The target is an endoglucanase from Acetivibrio cellulolyticus, or possibly one domain of it: MQTGFNLSIDTVEGNPGSSVVVPVKLSGISKNGISTADFTVTYDATKLEYISGDAGSIVTNPGVNFGINKESDGKLKVLFLDYTMSTGYISTDGVFANLNFNIKSSAAIGSKAEVSISGTPTFGDSTLTPVVAKVTNGAVNLE

The starting binder is a nanobody: QVQLVESGGGLVQPGRSLRLSCAASGYESNIYYAAWYRQAPGKQRELVASIWLVDRTKYADSVKGRFTISRDNGKNTVYLQMNSLKPEDTAVYYCNVGGLQYWGQGTQVTVSS

Co-folded model of the target and the binder:
């Protein structure tokens, strides 16, 4: 059975009042790589406060090619573009982004803060061809 | 459903200016990512300029200082101001929105004496 291209958000555990990192991962990257990515992450802003997002280890030239913008509480726009359209594509499965959150101290233990892809993510490879992603959403389980 | 229409191309002399427009209809929300690519005969399509998020722009080295990308989300339109045009800028210019997902049909720019 062949596996396709996947965009996944990890499910992690965390305590109210502390911080947590939620990895966003790519897997099943073809030999043509990934040259563009454009997707929206939504998160439960009643339980999570967004701090920052860092490019993961698979991201090439992250200071130039990668960006995250908080559009509003609970909504992040995540972008990648290899400006060379040649040598700077992502070729290795792994962590694409690390989302850093504070867990609000008011969040109830035993509850779950969802971290999800909103809408249809778009990806393109080094041949300017769209690549369809299977999406797996994530969460922060409060313990 | 999403349609991108480029306009503003034409034949101009070296050193002159053109302004390209890309009107996006049916696009669901604000344009967070848009780009202009160009393709000369026998060449691969290359990125010319992009605009990210709110205020982040990038340019190919060959056009820095001469070309400016901008956008008007009230009109769902992306622009490319091309100043000091050179013969090597001759190409079909394509608008791209939403990563590589949506493309226009292109507008020809020809720079010659």
């Amino acid at each position: 059975m062949q596996t396709g291209f996947n965009l996944s958000i990890d499910t992690v555990e965390g305590n109210p009042g502390s911080s947590v990192v939620v990895p966003v991962k790519l897997s099943g990257i073809s030999k043509n790589g990934i040259s563009t990515a454009d997707f929206t992450v939504t998160y439960d802003a009643t339980k999570l406060e967004y701090i920052s997002g860092d490019a993961g280890s698979i991201v090439t030239n992250p200071g130039v090619n990668f960006g995250i913008n908080k559009e509003s509480d609970g909504k992040l726009k995540v972008l990648f573009l290899d400006y060379t359209m040649s040598t700077g594509y992502i070729s290795t499965d792994g962590v694409f982004a690390n989302l850093n959150f504070n867990i609000k101290s008011s969040a109830a233990i035993g509850s779950k803060a969802e971290v999800s892809i909103s809408g249809t993510p778009t990806f393109g490879d080094s041949t300017l061809t769209p690549v369809v992603a299977k999406v797996t959403n994530g969460a922060v389980n409060l313990e | 459903q999403v349609q991108l229409v480029e306009s503003g191309g034409g034949l101009v002399q070296p050193g002159r200016s053109l302004r390209l427009s890309c009107a996006a209809s049916g696009y669901e929300s604000n344009i967070y990512y848009a780009a202009w690519y160009r393709q000369a005969p026998g060449k691969q399509r290359e990125l010319v300029a992009s605009i990210w998020l709110v205020d982040r722009t990038k340019y190919a080295d060959s056009v820095k200082g001469r070309f400016t990308i901008s956008r008007d989300n009230g009109k769902n339109t992306v622009y490319l101001q091309m100043n000091s045009l050179k013969p090597e800028d001759t190409a079909v210019y394509y608008c791209n929105v939403g990563g590589l997902q949506y493309w226009g049909q292109g507008t020809q720019v020809t720079v010659s004496s």

The site lies mostly on the target's strands, which present hydrophobic Phe66, Leu79 and Leu81 alongside charged Asp38, Glu71 and Lys77. A helical turn adds Val64 and Asn65, and loops supply Tyr83, Met85 and Leu128. Residues are numbered sequentially along each chain, without an antibody scheme. All structures and binding outcomes here are computed, not measured.

Step 1. The starting nanobody cannot be placed reliably on the target, so its contacts are unknown. What does R56L, in CDR2, do?

Result: Predicted affinity decreases, and the start remains the running best. The variant's placement is also uncertain, leaving no contacts to explain the drop.

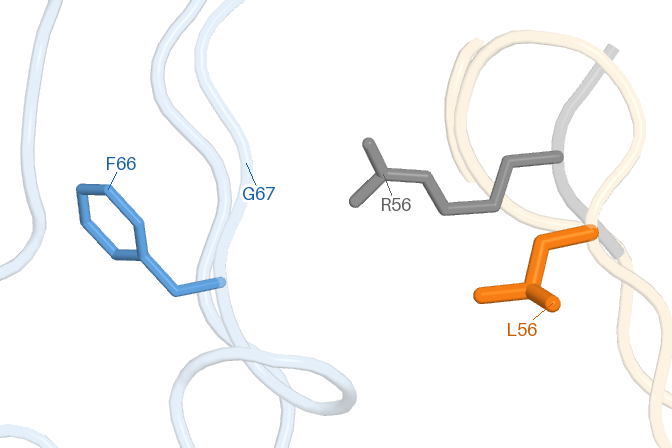
R56L near target Phe66 and Gly67, with the old side chain gray, the new one orange and target residues blue. In every panel, a dashed line is a polar contact in that particular model; only those that persist from model to model count as bonds in the text.

Step 2. Still without known contacts, what about L53F in the same loop?

Result: Predicted binding is stronger, and L53F is carried forward. The nanobody now has a defined position, with Phe53 against target Gly67, Ile68, Asn69, Lys77 and Leu79. A flat ring probably suits the strand surface left open by glycine.

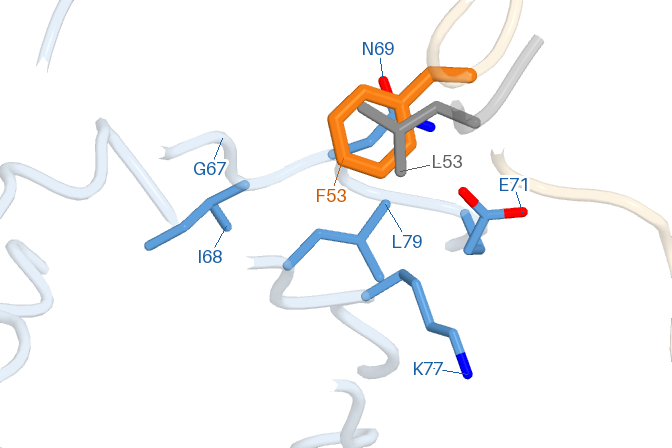
L53F with target Gly67, Ile68, Asn69, Lys77 and Leu79.

Step 3. In CDR1, Tyr32 rests against target Glu71 and Lys77, while CDR3's Leu100 meets target Thr36, Met85 and Leu128. How do Y32F and L100V fare together?

Result: The pair scores far below the running best and has no reliable placement. Either the lost hydroxyl or the shorter aliphatic side chain could be responsible.

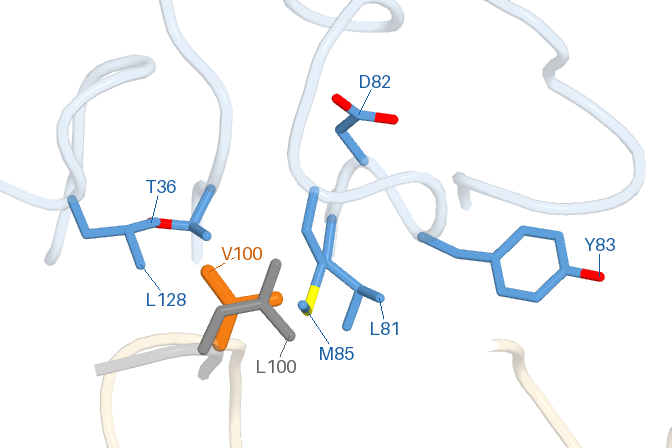
L100V with target Thr36, Met85 and Leu128.

Step 4. What if Y32R alone replaces the ring beside target Glu71 and Lys77?

Result: Predicted affinity is about unchanged, so Tyr32 stays. Arginine keeps both neighbours and forms a salt bridge with Glu71, while binder Lys58 reaches target Tyr83. The positive charge of Lys77 may offset the bridge's benefit.

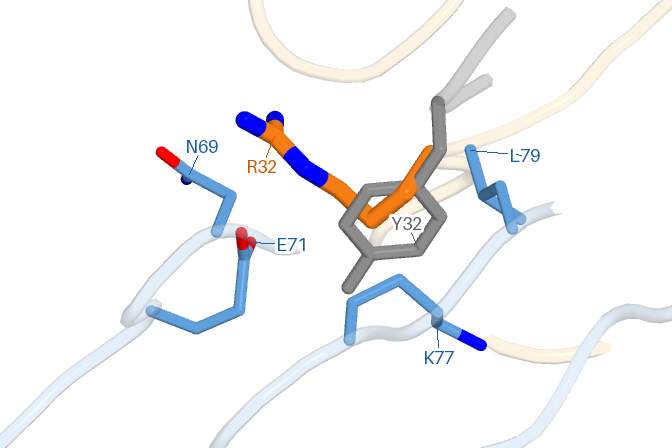
Y32R with target Glu71 and Lys77.

Step 5. What happens when Y32F, beside target Glu71 and Lys77, is paired with L100I, at target Thr36, Met85 and Leu128?

Result: Predicted binding is weaker, and the binding position is unresolved. The loss is smaller than in step 3, suggesting that isoleucine replaces leucine better than valine does, at least alongside Y32F.

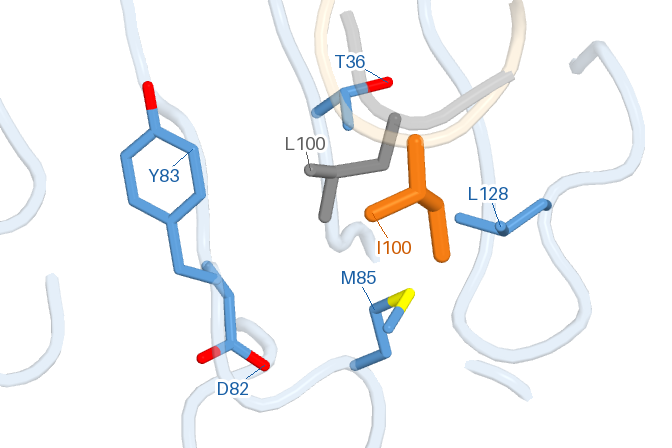
L100I laid onto the earlier design's pose, with target Thr36, Met85 and Leu128.

Step 6. Trp52 in CDR2 spans target Asn65, Phe66, Gly67, Leu79, Leu81 and Tyr83, and hydrogen bonds to that tyrosine. What does W52L do?

Result: Predicted affinity decreases. Leu52 holds only target Leu79, and the nanobody shifts, with its Leu100 trading target Met85 for Gly124. Leucine seems too small to cover the patch.

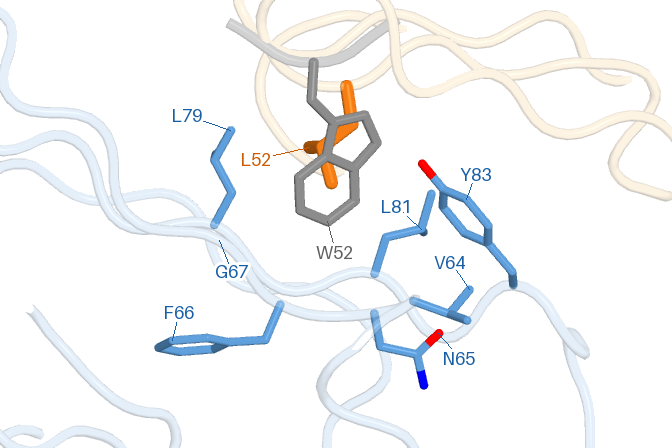
W52L with target Asn65, Phe66, Gly67, Leu79, Leu81 and Tyr83.

Step 7. How does W52H, a smaller ring that can also hydrogen bond, fare on that same patch?

Result: It scores far below the running best, and no dependable arrangement emerges. A nitrogen-bearing ring apparently cannot stand in for tryptophan's broad hydrophobic face.

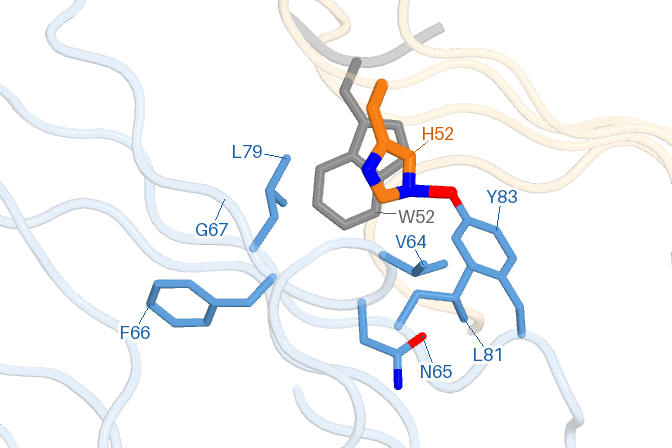
W52H with target Phe66, Gly67, Leu81 and Tyr83.

Step 8. Binder Tyr32 touches target Glu71 and Lys77, and binder Phe53 covers target Gly67 to Asn69, Lys77 and Leu79. What follows from Y32V with F53K?

Result: Predicted binding is much weaker, with no trustworthy placement. Both rings are gone, and the new lysine might repel target Lys77, but the effects cannot be separated.

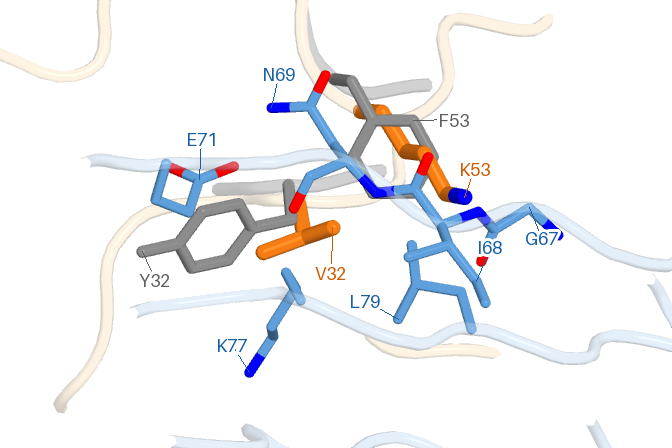
F53K and Y32V laid onto the earlier design's pose, with target Gly67, Glu71, Lys77 and Leu79.

Step 9. Binder Trp52 covers the patch around target Phe66, whereas CDR3's Gln101 only grazes target Thr36, Leu128 and their neighbours. What do W52Q and Q101S do together?

Result: Predicted affinity decreases. The nanobody shifts, its Gln52 hydrogen bonds to the backbone of target Val64, and its Ser101 stays peripheral. Lost tryptophan packing is the likelier cause, though neither change is isolated.

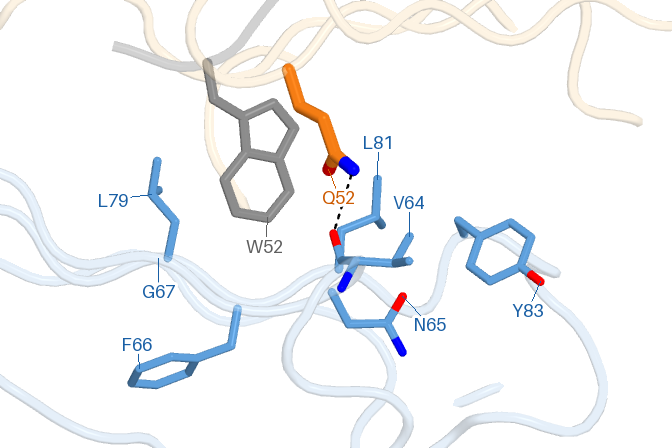
W52Q with target Val64, Phe66, Leu79 and Leu81.

Step 10. CDR1's Tyr33 lies on target Leu79 and Leu81. How does Y33I compare?

Result: It scores level with the running best and is not kept. Isoleucine touches both leucines, so a ring may be optional here. Elsewhere, binder Tyr37 gains contact with target Met85 as binder Leu100 loses it.

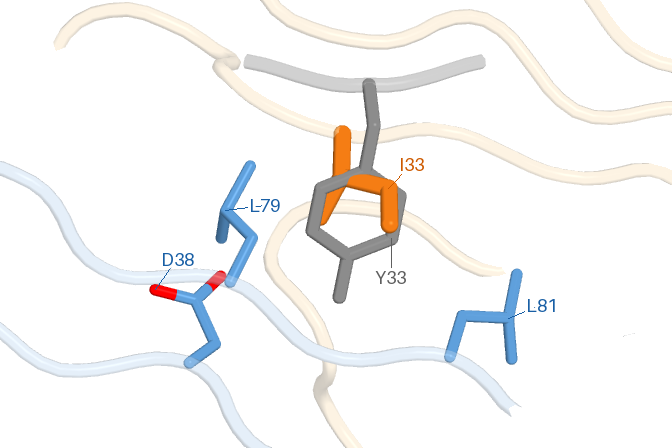
Y33I with target Asp38, Leu79 and Leu81.

Step 11. What if W52Y puts another large aromatic where tryptophan meets target Phe66, Leu79 and Leu81?

Result: Predicted affinity decreases sharply, and the nanobody's position becomes uncertain. The patch seems to need the shape of tryptophan's fused rings.

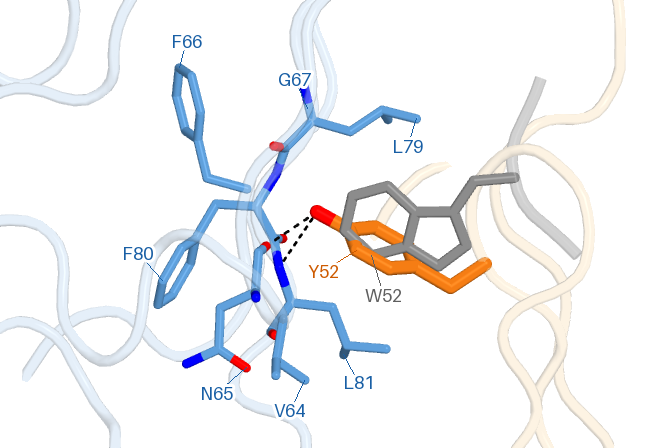
W52Y with target Phe66, Gly67, Leu79 and Leu81.

Step 12. Asn30 in CDR1 makes no lasting contact, and Lys58 in CDR2 just brushes target Val64. What comes of N30K with K58H?

Result: Predicted binding is much stronger, and both changes join L53F in the running best. Lys30 forms a salt bridge with target Glu71, His58 settles against Val64, and framework Tyr37 hydrogen bonds to the backbone of target Tyr83. Securing the edges of the site plausibly helps, though each change's share is unknown.

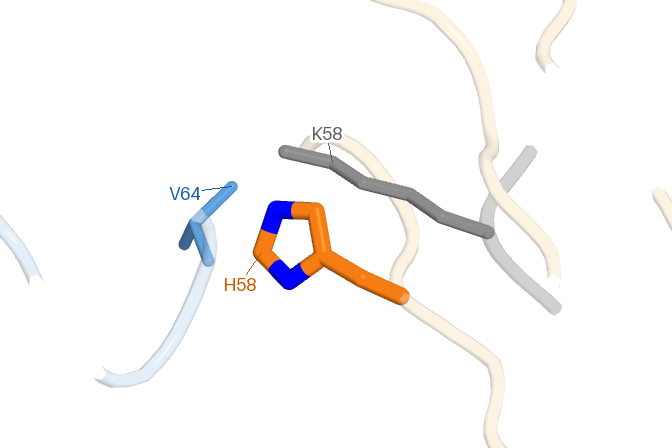
K58H with target Val64.

Step 13. In this new background, binder Trp52 still covers target Asn65 to Gly67, Leu79 and Leu81. How does W52L fare here?

Result: It scores far below the running best. Leucine reaches only Leu79, and the nanobody moves, breaking hydrogen bonds from its Tyr37 and Arg56 to the backbone of target Tyr83 and Gly63, respectively. Tryptophan may help hold those residues in place.

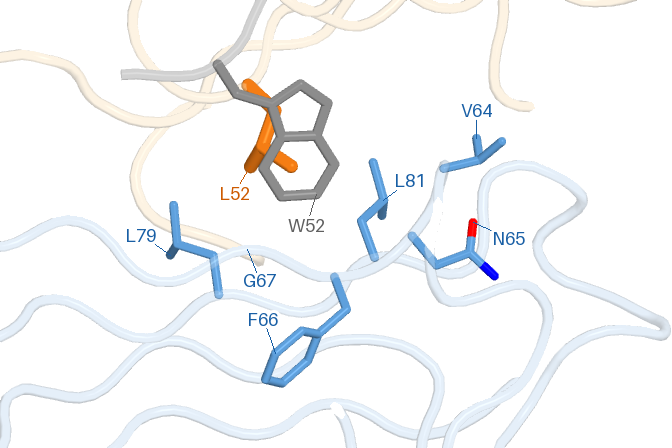
W52L with target Asn65, Phe66, Gly67, Leu79 and Leu81.

Step 14. Binder Arg56 hydrogen bonds to the backbone of target Gly63 and Phe66. What does R56L do now?

Result: Predicted binding is weaker. Leu56 finds no consistent partner, probably because its side chain cannot donate hydrogen bonds.

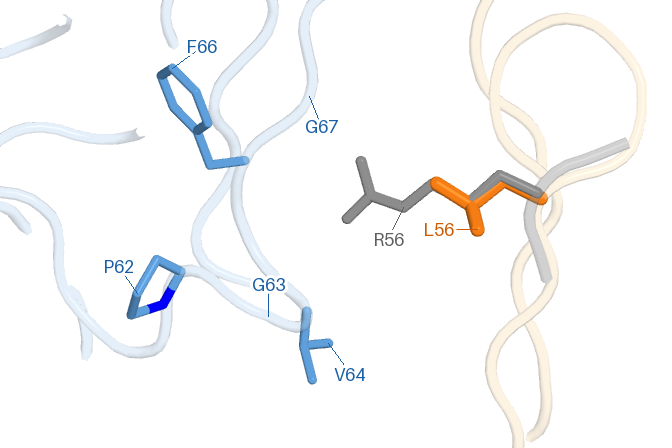
R56L with target Gly63, Val64 and Phe66.

Step 15. Binder Phe53 sits against target Gly67 to Asn69, Lys77 and Leu79. What if F53Y adds a hydroxyl?

Result: Predicted affinity decreases. Of those partners, Tyr53 retains only Asn69. The hydroxyl may be too bulky or polar for the ring to stay seated.

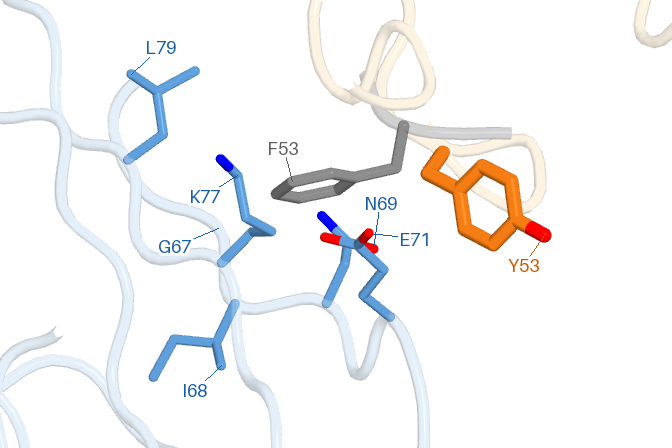
F53Y with target Gly67, Asn69, Lys77 and Leu79.

Step 16. CDR3's Gly99 makes only glancing contact with target Thr36 and Leu81. What happens when G99E gives it a side chain?

Result: Predicted affinity increases, and G99E is kept. Glu99 lies against target Asp38, Leu79 and Leu81. The added packing apparently outweighs having its negative charge close to that of Asp38.

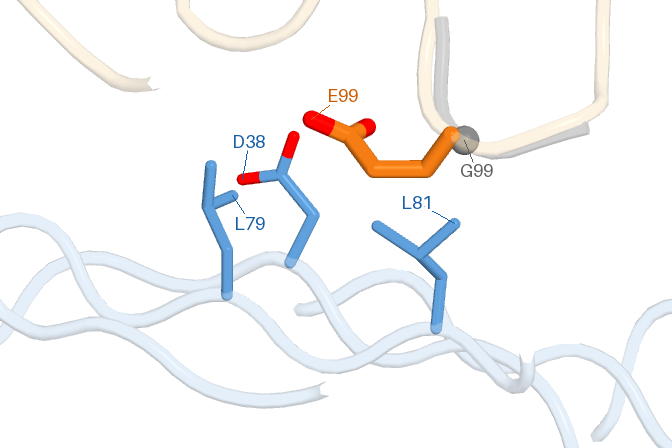
G99E with target Asp38, Leu79 and Leu81.

Step 17. Binder Trp52 still contacts target Asn65 to Gly67, Leu79 and Leu81. With G99E in place, what does W52L do?

Result: Predicted binding is much weaker. Leucine touches only Leu81, and the salt bridge from binder Lys30 to target Glu71 disappears. The extra CDR3 packing does not seem to compensate for losing tryptophan.

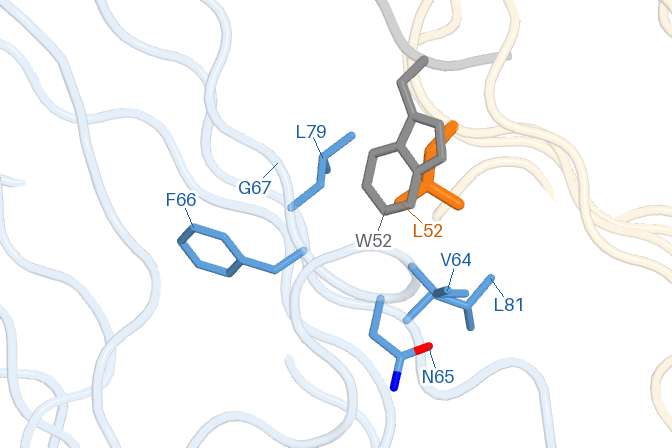
W52L with target Asn65, Phe66, Gly67, Leu79 and Leu81.

The best design overall carries N30K, L53F, K58H and G99E, and scores far above the start with a confidently modelled interface: QVQLVESGGGLVQPGRSLRLSCAASGYESKIYYAAWYRQAPGKQRELVASIWFVDRTHYADSVKGRFTISRDNGKNTVYLQMNSLKPEDTAVYYCNVGELQYWGQGTQVTVSS

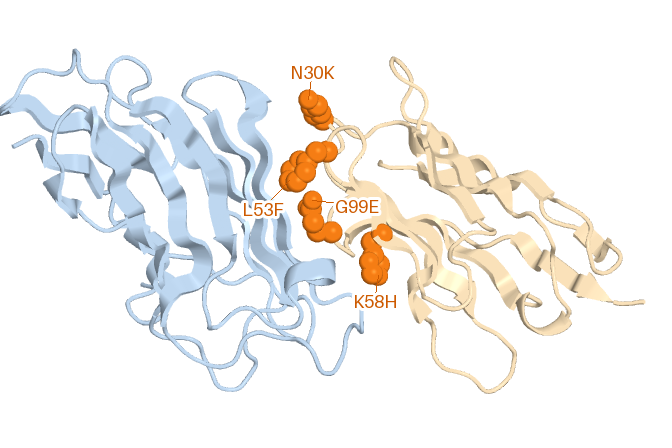
The final complex, with the target pale blue, the binder pale orange and side chains that differ from the start as orange spheres.

For this target, the predictions favor an aromatic core in CDR2: tryptophan at 52 across target Asn65 to Gly67, Leu79 and Leu81, with phenylalanine at 53 beside it. Around that core they favor arginine at 56 for backbone hydrogen bonding and glutamate at 99 to reach the target leucines. Lysine at 30 and histidine at 58, tested only together, engage target Glu71 and Val64. Binder Leu100 and framework Tyr37, Arg45, Leu47 and Trp103 cover the target loop bearing Tyr83 and Met85.

There is some latitude in CDR1, where Y32R and Y33I are each roughly neutral. The predictions argue against replacing binder Trp52, even with another aromatic, making position 53 more polar, putting leucine at 56, or combining Y32F with valine or isoleucine at 100.